Side-chain substitutions in a minibinder against a bacterial nucleotidyl transferase domain

The surface covered by the binder comprised a helix, the neighboring strand and nearby loops of a bacterial protein containing a polymerase nucleotidyl transferase domain. Acidic side chains there lay among aromatic and aliphatic ones. The 67-residue minibinder met this surface with its N-terminal loop and its first and third helices. All structures and binding outcomes described here were computed, and none was measured experimentally.

Target sequence: MKPLKKWENMPSCTEDFLRKIKFSISNLVPNSDIILHGSRVRNEAHEHSDWDLVILVDGPVDKTTTLNIKDCLYDLELENNEIISSIVRTKQEWKSPKYLSLPFRIAVENEGIVL

Starting binder sequence: DPSVDTPEDRKARRQVLVQMAALVRTKSLEETIAEAQRMAERSKNEAAARSIERFVERVERELAAQQ

Each mutant was made from, and compared with, the best design so far, called the parent. Substitutions always refer to the binder.

1. The R10K/R14Y mutant was predicted to associate with the target less readily than the parent. In the first helix, Lys10 kept the salt bridge to target Asp50 but lost the hydrogen bond to target Ser85. Tyr14 still lay against target Ile83, but gave up the arginine's bridge to Asp50 and its hydrogen bond to the backbone of target His48. These lost polar contacts may explain the decline, although neither substitution was tested alone.

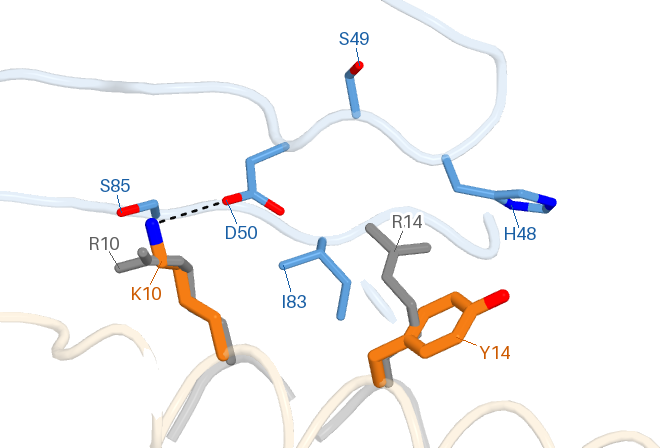
R10K/R14Y beside target His48, Asp50, Ile83 and Ser85, with old side chains gray, new ones orange and target residues blue. Each close-up shows one of several predicted models, with close polar atoms joined by dashes; some don't hold up in repeat predictions, and the text doesn't count them.

2. Under R13Y/R14D, predicted affinity fell sharply, and no reliable binding arrangement emerged. In the parent's first helix, Arg13 lay against target Tyr74, formed a salt bridge with target Glu77 and hydrogen-bonded to the backbone of target Ile84. Tyrosine could not supply that charge, while Asp14 would have brought a negative charge near target Asp50.

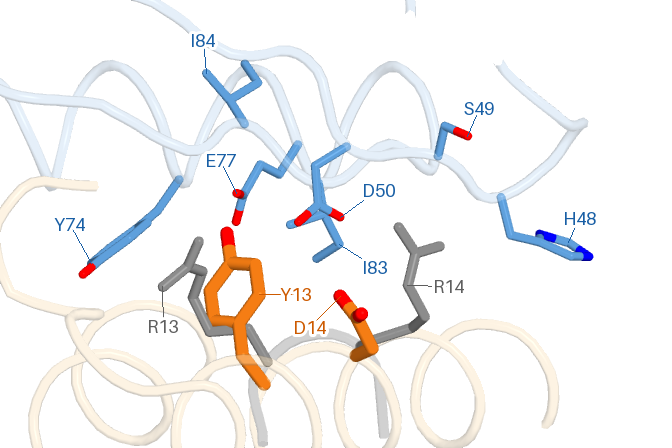
R13Y/R14D overlaid on the parent's pose, near target Asp50, Tyr74, Glu77 and Ile84.

3. The computed effect of V4P/F55Q was strongly unfavorable for binding, leaving the binder's position uncertain. Val4, in the N-terminal loop, had only grazed the target, whereas Phe55, in the third helix, had rested on target Leu78. Glutamine may have weakened that hydrophobic contact, or proline may have constrained the loop's backbone.

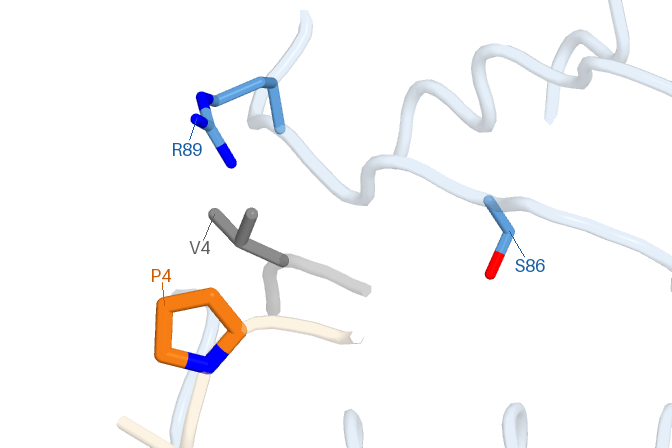
V4P near target Ser86 and Arg89.

4. Following R13G/R50N, the modelled complex showed severely impaired binding and no dependable geometry. Glycine removed the whole Arg13 side chain. In the third helix, binder Arg50 had contacted target Leu67 and Tyr74 and paired with target Asp71, a charge pairing unavailable to the shorter, neutral asparagine. Two salt bridges to the target helix were thus removed together.

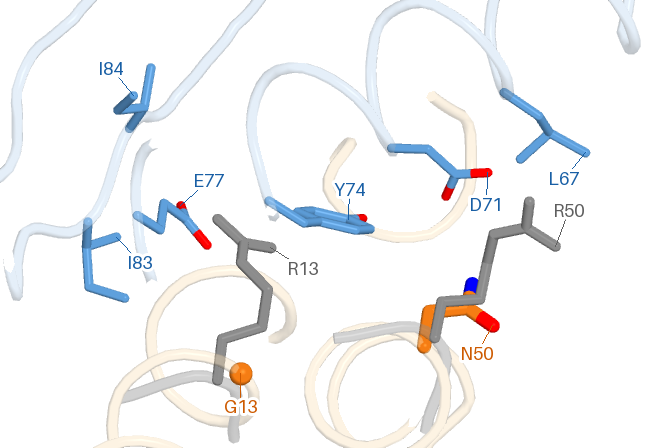
R13G/R50N overlaid on the parent's pose, near target Leu67, Asp71, Tyr74 and Glu77.

5. With P2K/R14D, expected affinity worsened greatly, and the binder could not be placed with confidence. Pro2, in the loop, had rested against target Thr66. Asp14 again replaced a partner of target Asp50 with a like charge. Repulsion was a plausible cause for both R14D mutants, though each carried a second change.

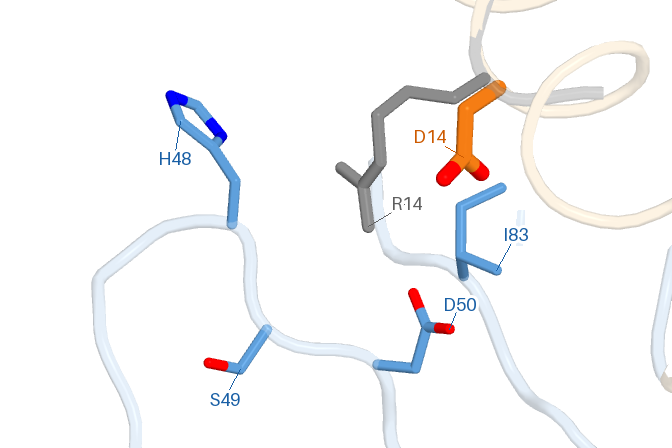
R14D overlaid on the parent's pose, near target His48, Asp50 and Ile83.

6. Taken together, R50N/F55L appeared to disfavor predicted binding strongly, and gave no trustworthy complex. The pair removed the bridge from binder Arg50 to target Asp71 and shrank the side chain facing target Leu78. Leucine preserved hydrophobic character, but that was not enough in the presence of Asn50.

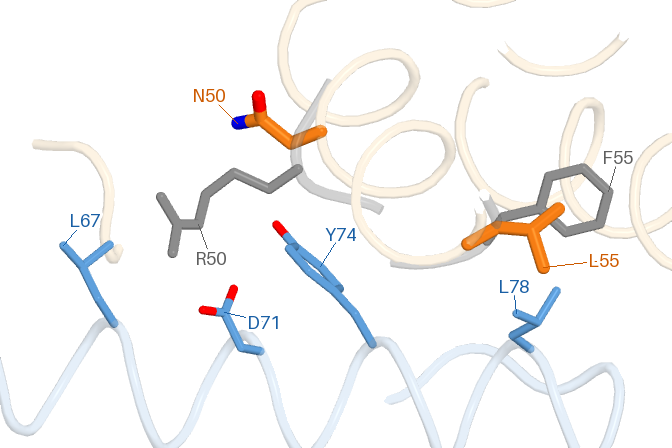
R50N/F55L near target Leu67, Asp71, Tyr74 and Leu78.

7. The A47S/S51L mutant was predicted to associate more readily and became the parent. Both positions lay in the third helix. Ala47 had scarcely reached target Tyr74, whereas Ser47 hydrogen-bonded to it. Leu51 extended the former serine's contact with Tyr74 to target Leu78, plausibly burying more nonpolar surface. Binder Arg54 also gained contact with Tyr74, plus a salt bridge and backbone hydrogen bond to target Asp71, while binder Arg50 left target Leu67. The benefit could not be divided between the substitutions.

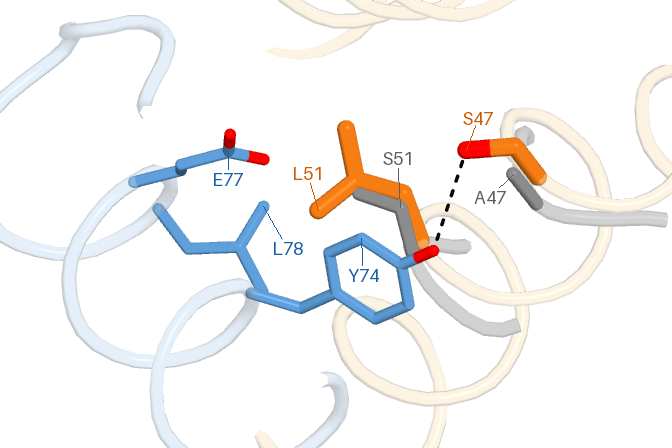
A47S/S51L near target Tyr74, Glu77 and Leu78.

8. Under R13D/L51F, computed affinity dropped steeply. Asp13 paired with target Lys70 but abandoned the arginine's contacts with target Tyr74, Glu77 and Ile84. Phe51 still touched Tyr74 and Leu78 and also reached Glu77, while binder Arg54 lost its bridge and hydrogen bond to target Asp71. Binder Val4 and Asp5 gained contacts with the target strand, and Asp5 with Lys70, but these apparently could not compensate.

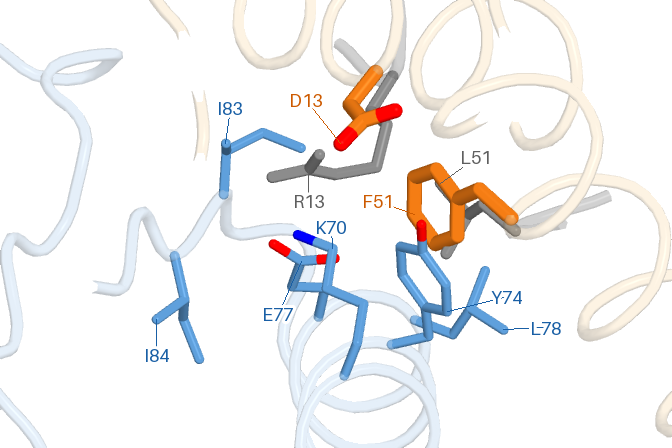
R13D/L51F near target Lys70, Tyr74, Glu77, Leu78 and Ile84.

9. The predicted effect of E41K/R58M was about neutral, and the parent was retained. Position 41, in the second helix, made no lasting target contact with either side chain. Arg58, in the third helix, had touched target Leu78 and formed a salt bridge with target Glu79, and Met58 did neither. That bridge therefore seemed dispensable.

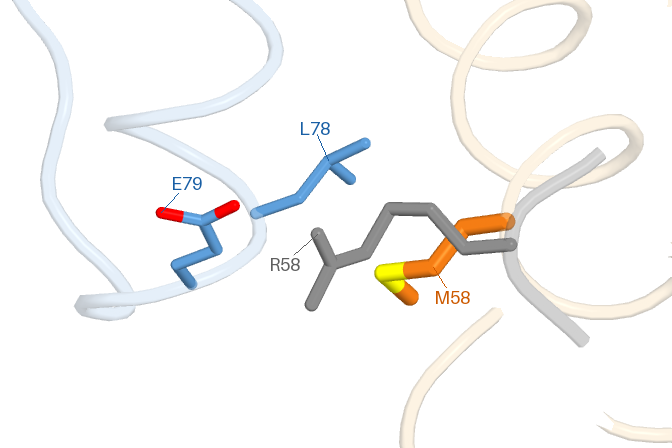
R58M near target Leu78 and Glu79.

10. Following S3Q/R13N, modelled binding was badly impaired, with no well-defined complex. Ser3, in the loop, had hydrogen-bonded to target Arg89, and the longer glutamine may have fitted poorly there. Asn13 remained polar but lacked the reach and charge with which arginine had engaged target Glu77 and Ile84.

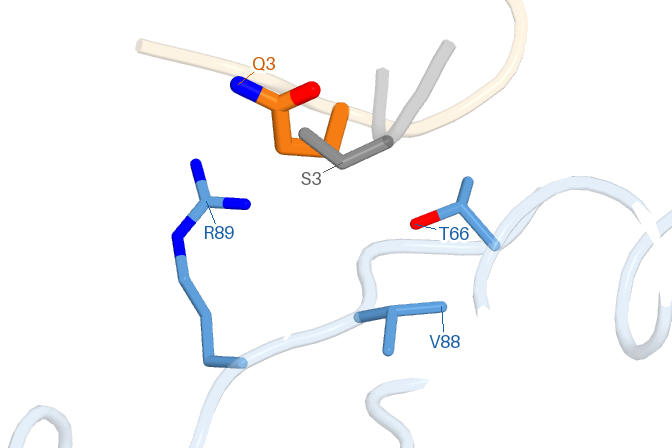
S3Q overlaid on the parent's pose, near target Thr66, Val88 and Arg89.

11. With V4I/L51A, expected affinity worsened markedly. Ile4 made no lasting contact where valine had made only marginal ones. Ala51 merely brushed target Tyr74 and Leu78, which leucine had covered, and binder Arg54 lost its hydrogen bond to the backbone of target Asp71. Poorer filling of the hydrophobic patch was the likelier explanation.

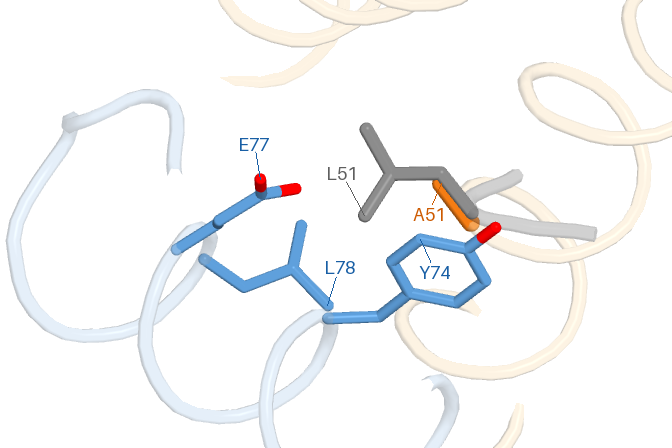
L51A near target Tyr74, Glu77 and Leu78.

12. As a pair, R10V/V18P appeared to favor predicted binding, and this mutant became the parent. Val10 stayed against target Asp50 and Ser85 without the arginine's salt bridge, hydrogen bond or contact with target Ile83. Position 18, also in the first helix, had no persistent target contact before or after. Binder Arg14 stopped packing against target His48, and binder Arg54 lost its backbone hydrogen bond to target Asp71. Meanwhile, binder Val4 settled on target Ile87, and binder Asp5 paired with target Lys70 and hydrogen-bonded to the backbone of target Ser86. A smaller residue at position 10 may have let the loop approach the strand, but similar loop contacts arose in mutant 8, so they did not fully explain the gain.

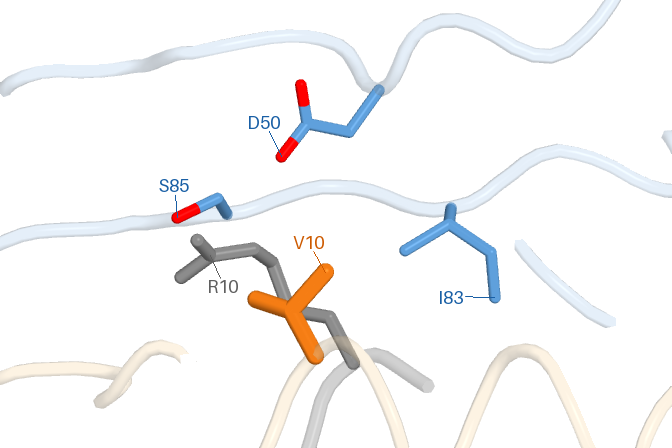
R10V near target Asp50, Ile83 and Ser85.

13. The R13Y/L51V mutant was predicted to associate far less readily, and its placement was unreliable. Tyr13 again could not form the bridge to target Glu77. Valine, shorter than leucine and less suited to a helix, probably covered target Tyr74 and Leu78 less well. Either change could have been responsible.

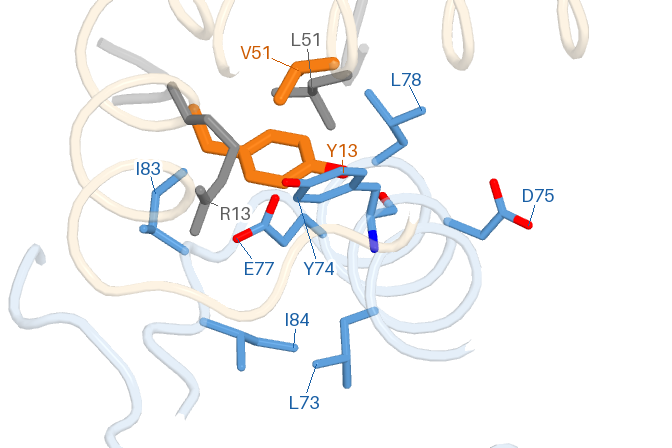
R13Y/L51V overlaid on the parent's pose, near target Tyr74, Glu77, Leu78 and Ile84.

14. Under E53N/R58M, computed affinity held roughly steady, and the parent stayed. Neither residue at position 53 of the third helix engaged the target consistently. Met58 lost the bridge to target Glu79 but this time kept contact with target Leu78, again suggesting that the charge was optional.

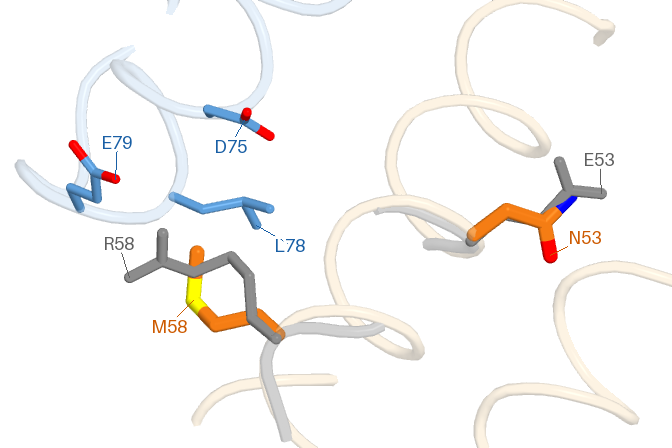
E53N/R58M near target Asp75, Leu78 and Glu79.

15. The modelled effect of D1E/S47T was essentially neutral for binding, and neither substitution was kept. At the N-terminus, Glu1 preserved the aspartate's salt bridge to target Arg89. Thr47 leaned against target Tyr74 where serine had hydrogen-bonded to it, so that particular bond did not seem essential.

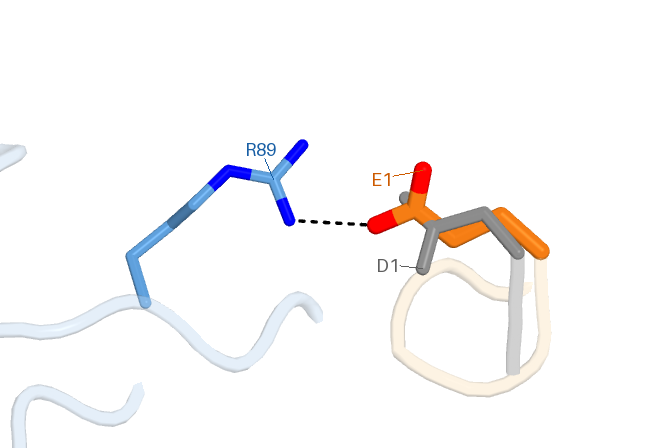
D1E near target Arg89.

16. Following F55W/R58A, the complex showed impaired predicted binding. Trp55 still lay on target Leu78, but Ala58 no longer reached Leu78 or Glu79. Binder Leu17 also lost contact with target Asn81, and binder Arg50 with target Leu67. Because Met58 had been tolerated, the lost salt bridge alone was an unlikely cause. The bulk of tryptophan or the shortness of alanine may have mattered more.

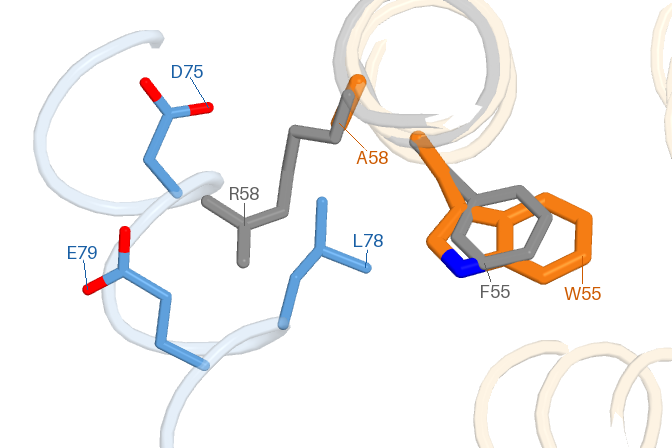
F55W/R58A near target Asp75, Leu78 and Glu79.

17. With V4A/R13V, expected affinity worsened sharply, and no convincing binding mode remained. Alanine trimmed the loop side chain that had rested on target Ile87. Val13 could reproduce neither the bridge to target Glu77 nor the side-chain hydrogen bond to the backbone of target Ile84.

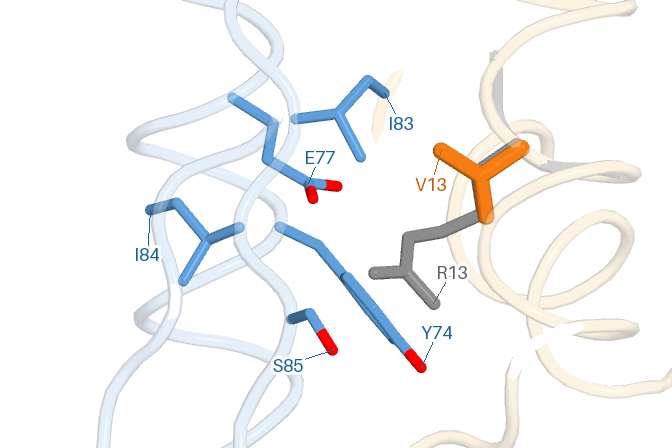
R13V overlaid on the parent's pose, near target Tyr74, Glu77 and Ile84.

The best design was mutant 12, which carried R10V/V18P/A47S/S51L relative to the start. It was predicted to bind far better than the starting design, and its interface was modelled with confidence.

Final binder sequence: DPSVDTPEDVKARRQVLPQMAALVRTKSLEETIAEAQRMAERSKNESAARLIERFVERVERELAAQQ

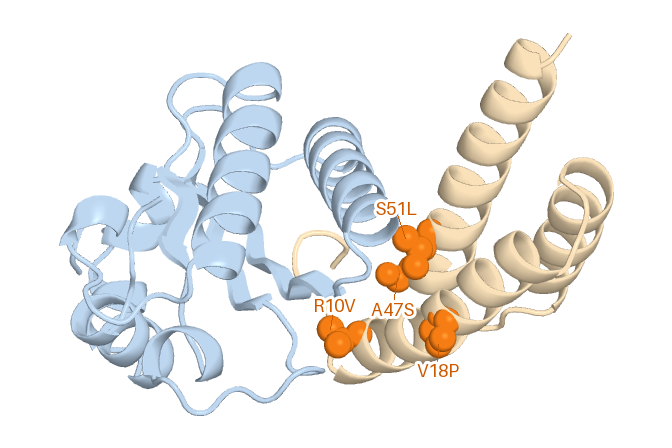
The final complex, with the target pale blue, the binder pale orange and side chains that differ from the start shown as orange spheres.

Against this target, the predictions favored a hydrophobic center bordered by long, positive side chains. Binder Leu51 covered target Tyr74 and Leu78, with binder Leu17 and Phe55 also meeting Leu78, and serine or threonine suited position 47 beside Tyr74. Binder Arg13 engaged target Glu77 and the Ile84 backbone. Every mutant lacking it fared far worse, although each had a second substitution. Binder Arg50 and Arg54 paired with target Asp71, and Arg54 also with Asp75. Along the target strand, the favored design had valines at positions 4 and 10, Ser3 hydrogen-bonded to target Val88 and Arg89, an acid at position 1 facing Arg89, and Asp5 facing target Lys70.

On the evidence of these paired substitutions, the predictions favored keeping arginine at positions 13, 14 and 50, and especially avoiding aspartate at 13 or 14. They also argued against making Leu51 smaller or aromatic, and against replacing Phe55 or Val4. Binder positions 41 and 53 tolerated the changes tried, and position 58 accepted methionine in place of arginine.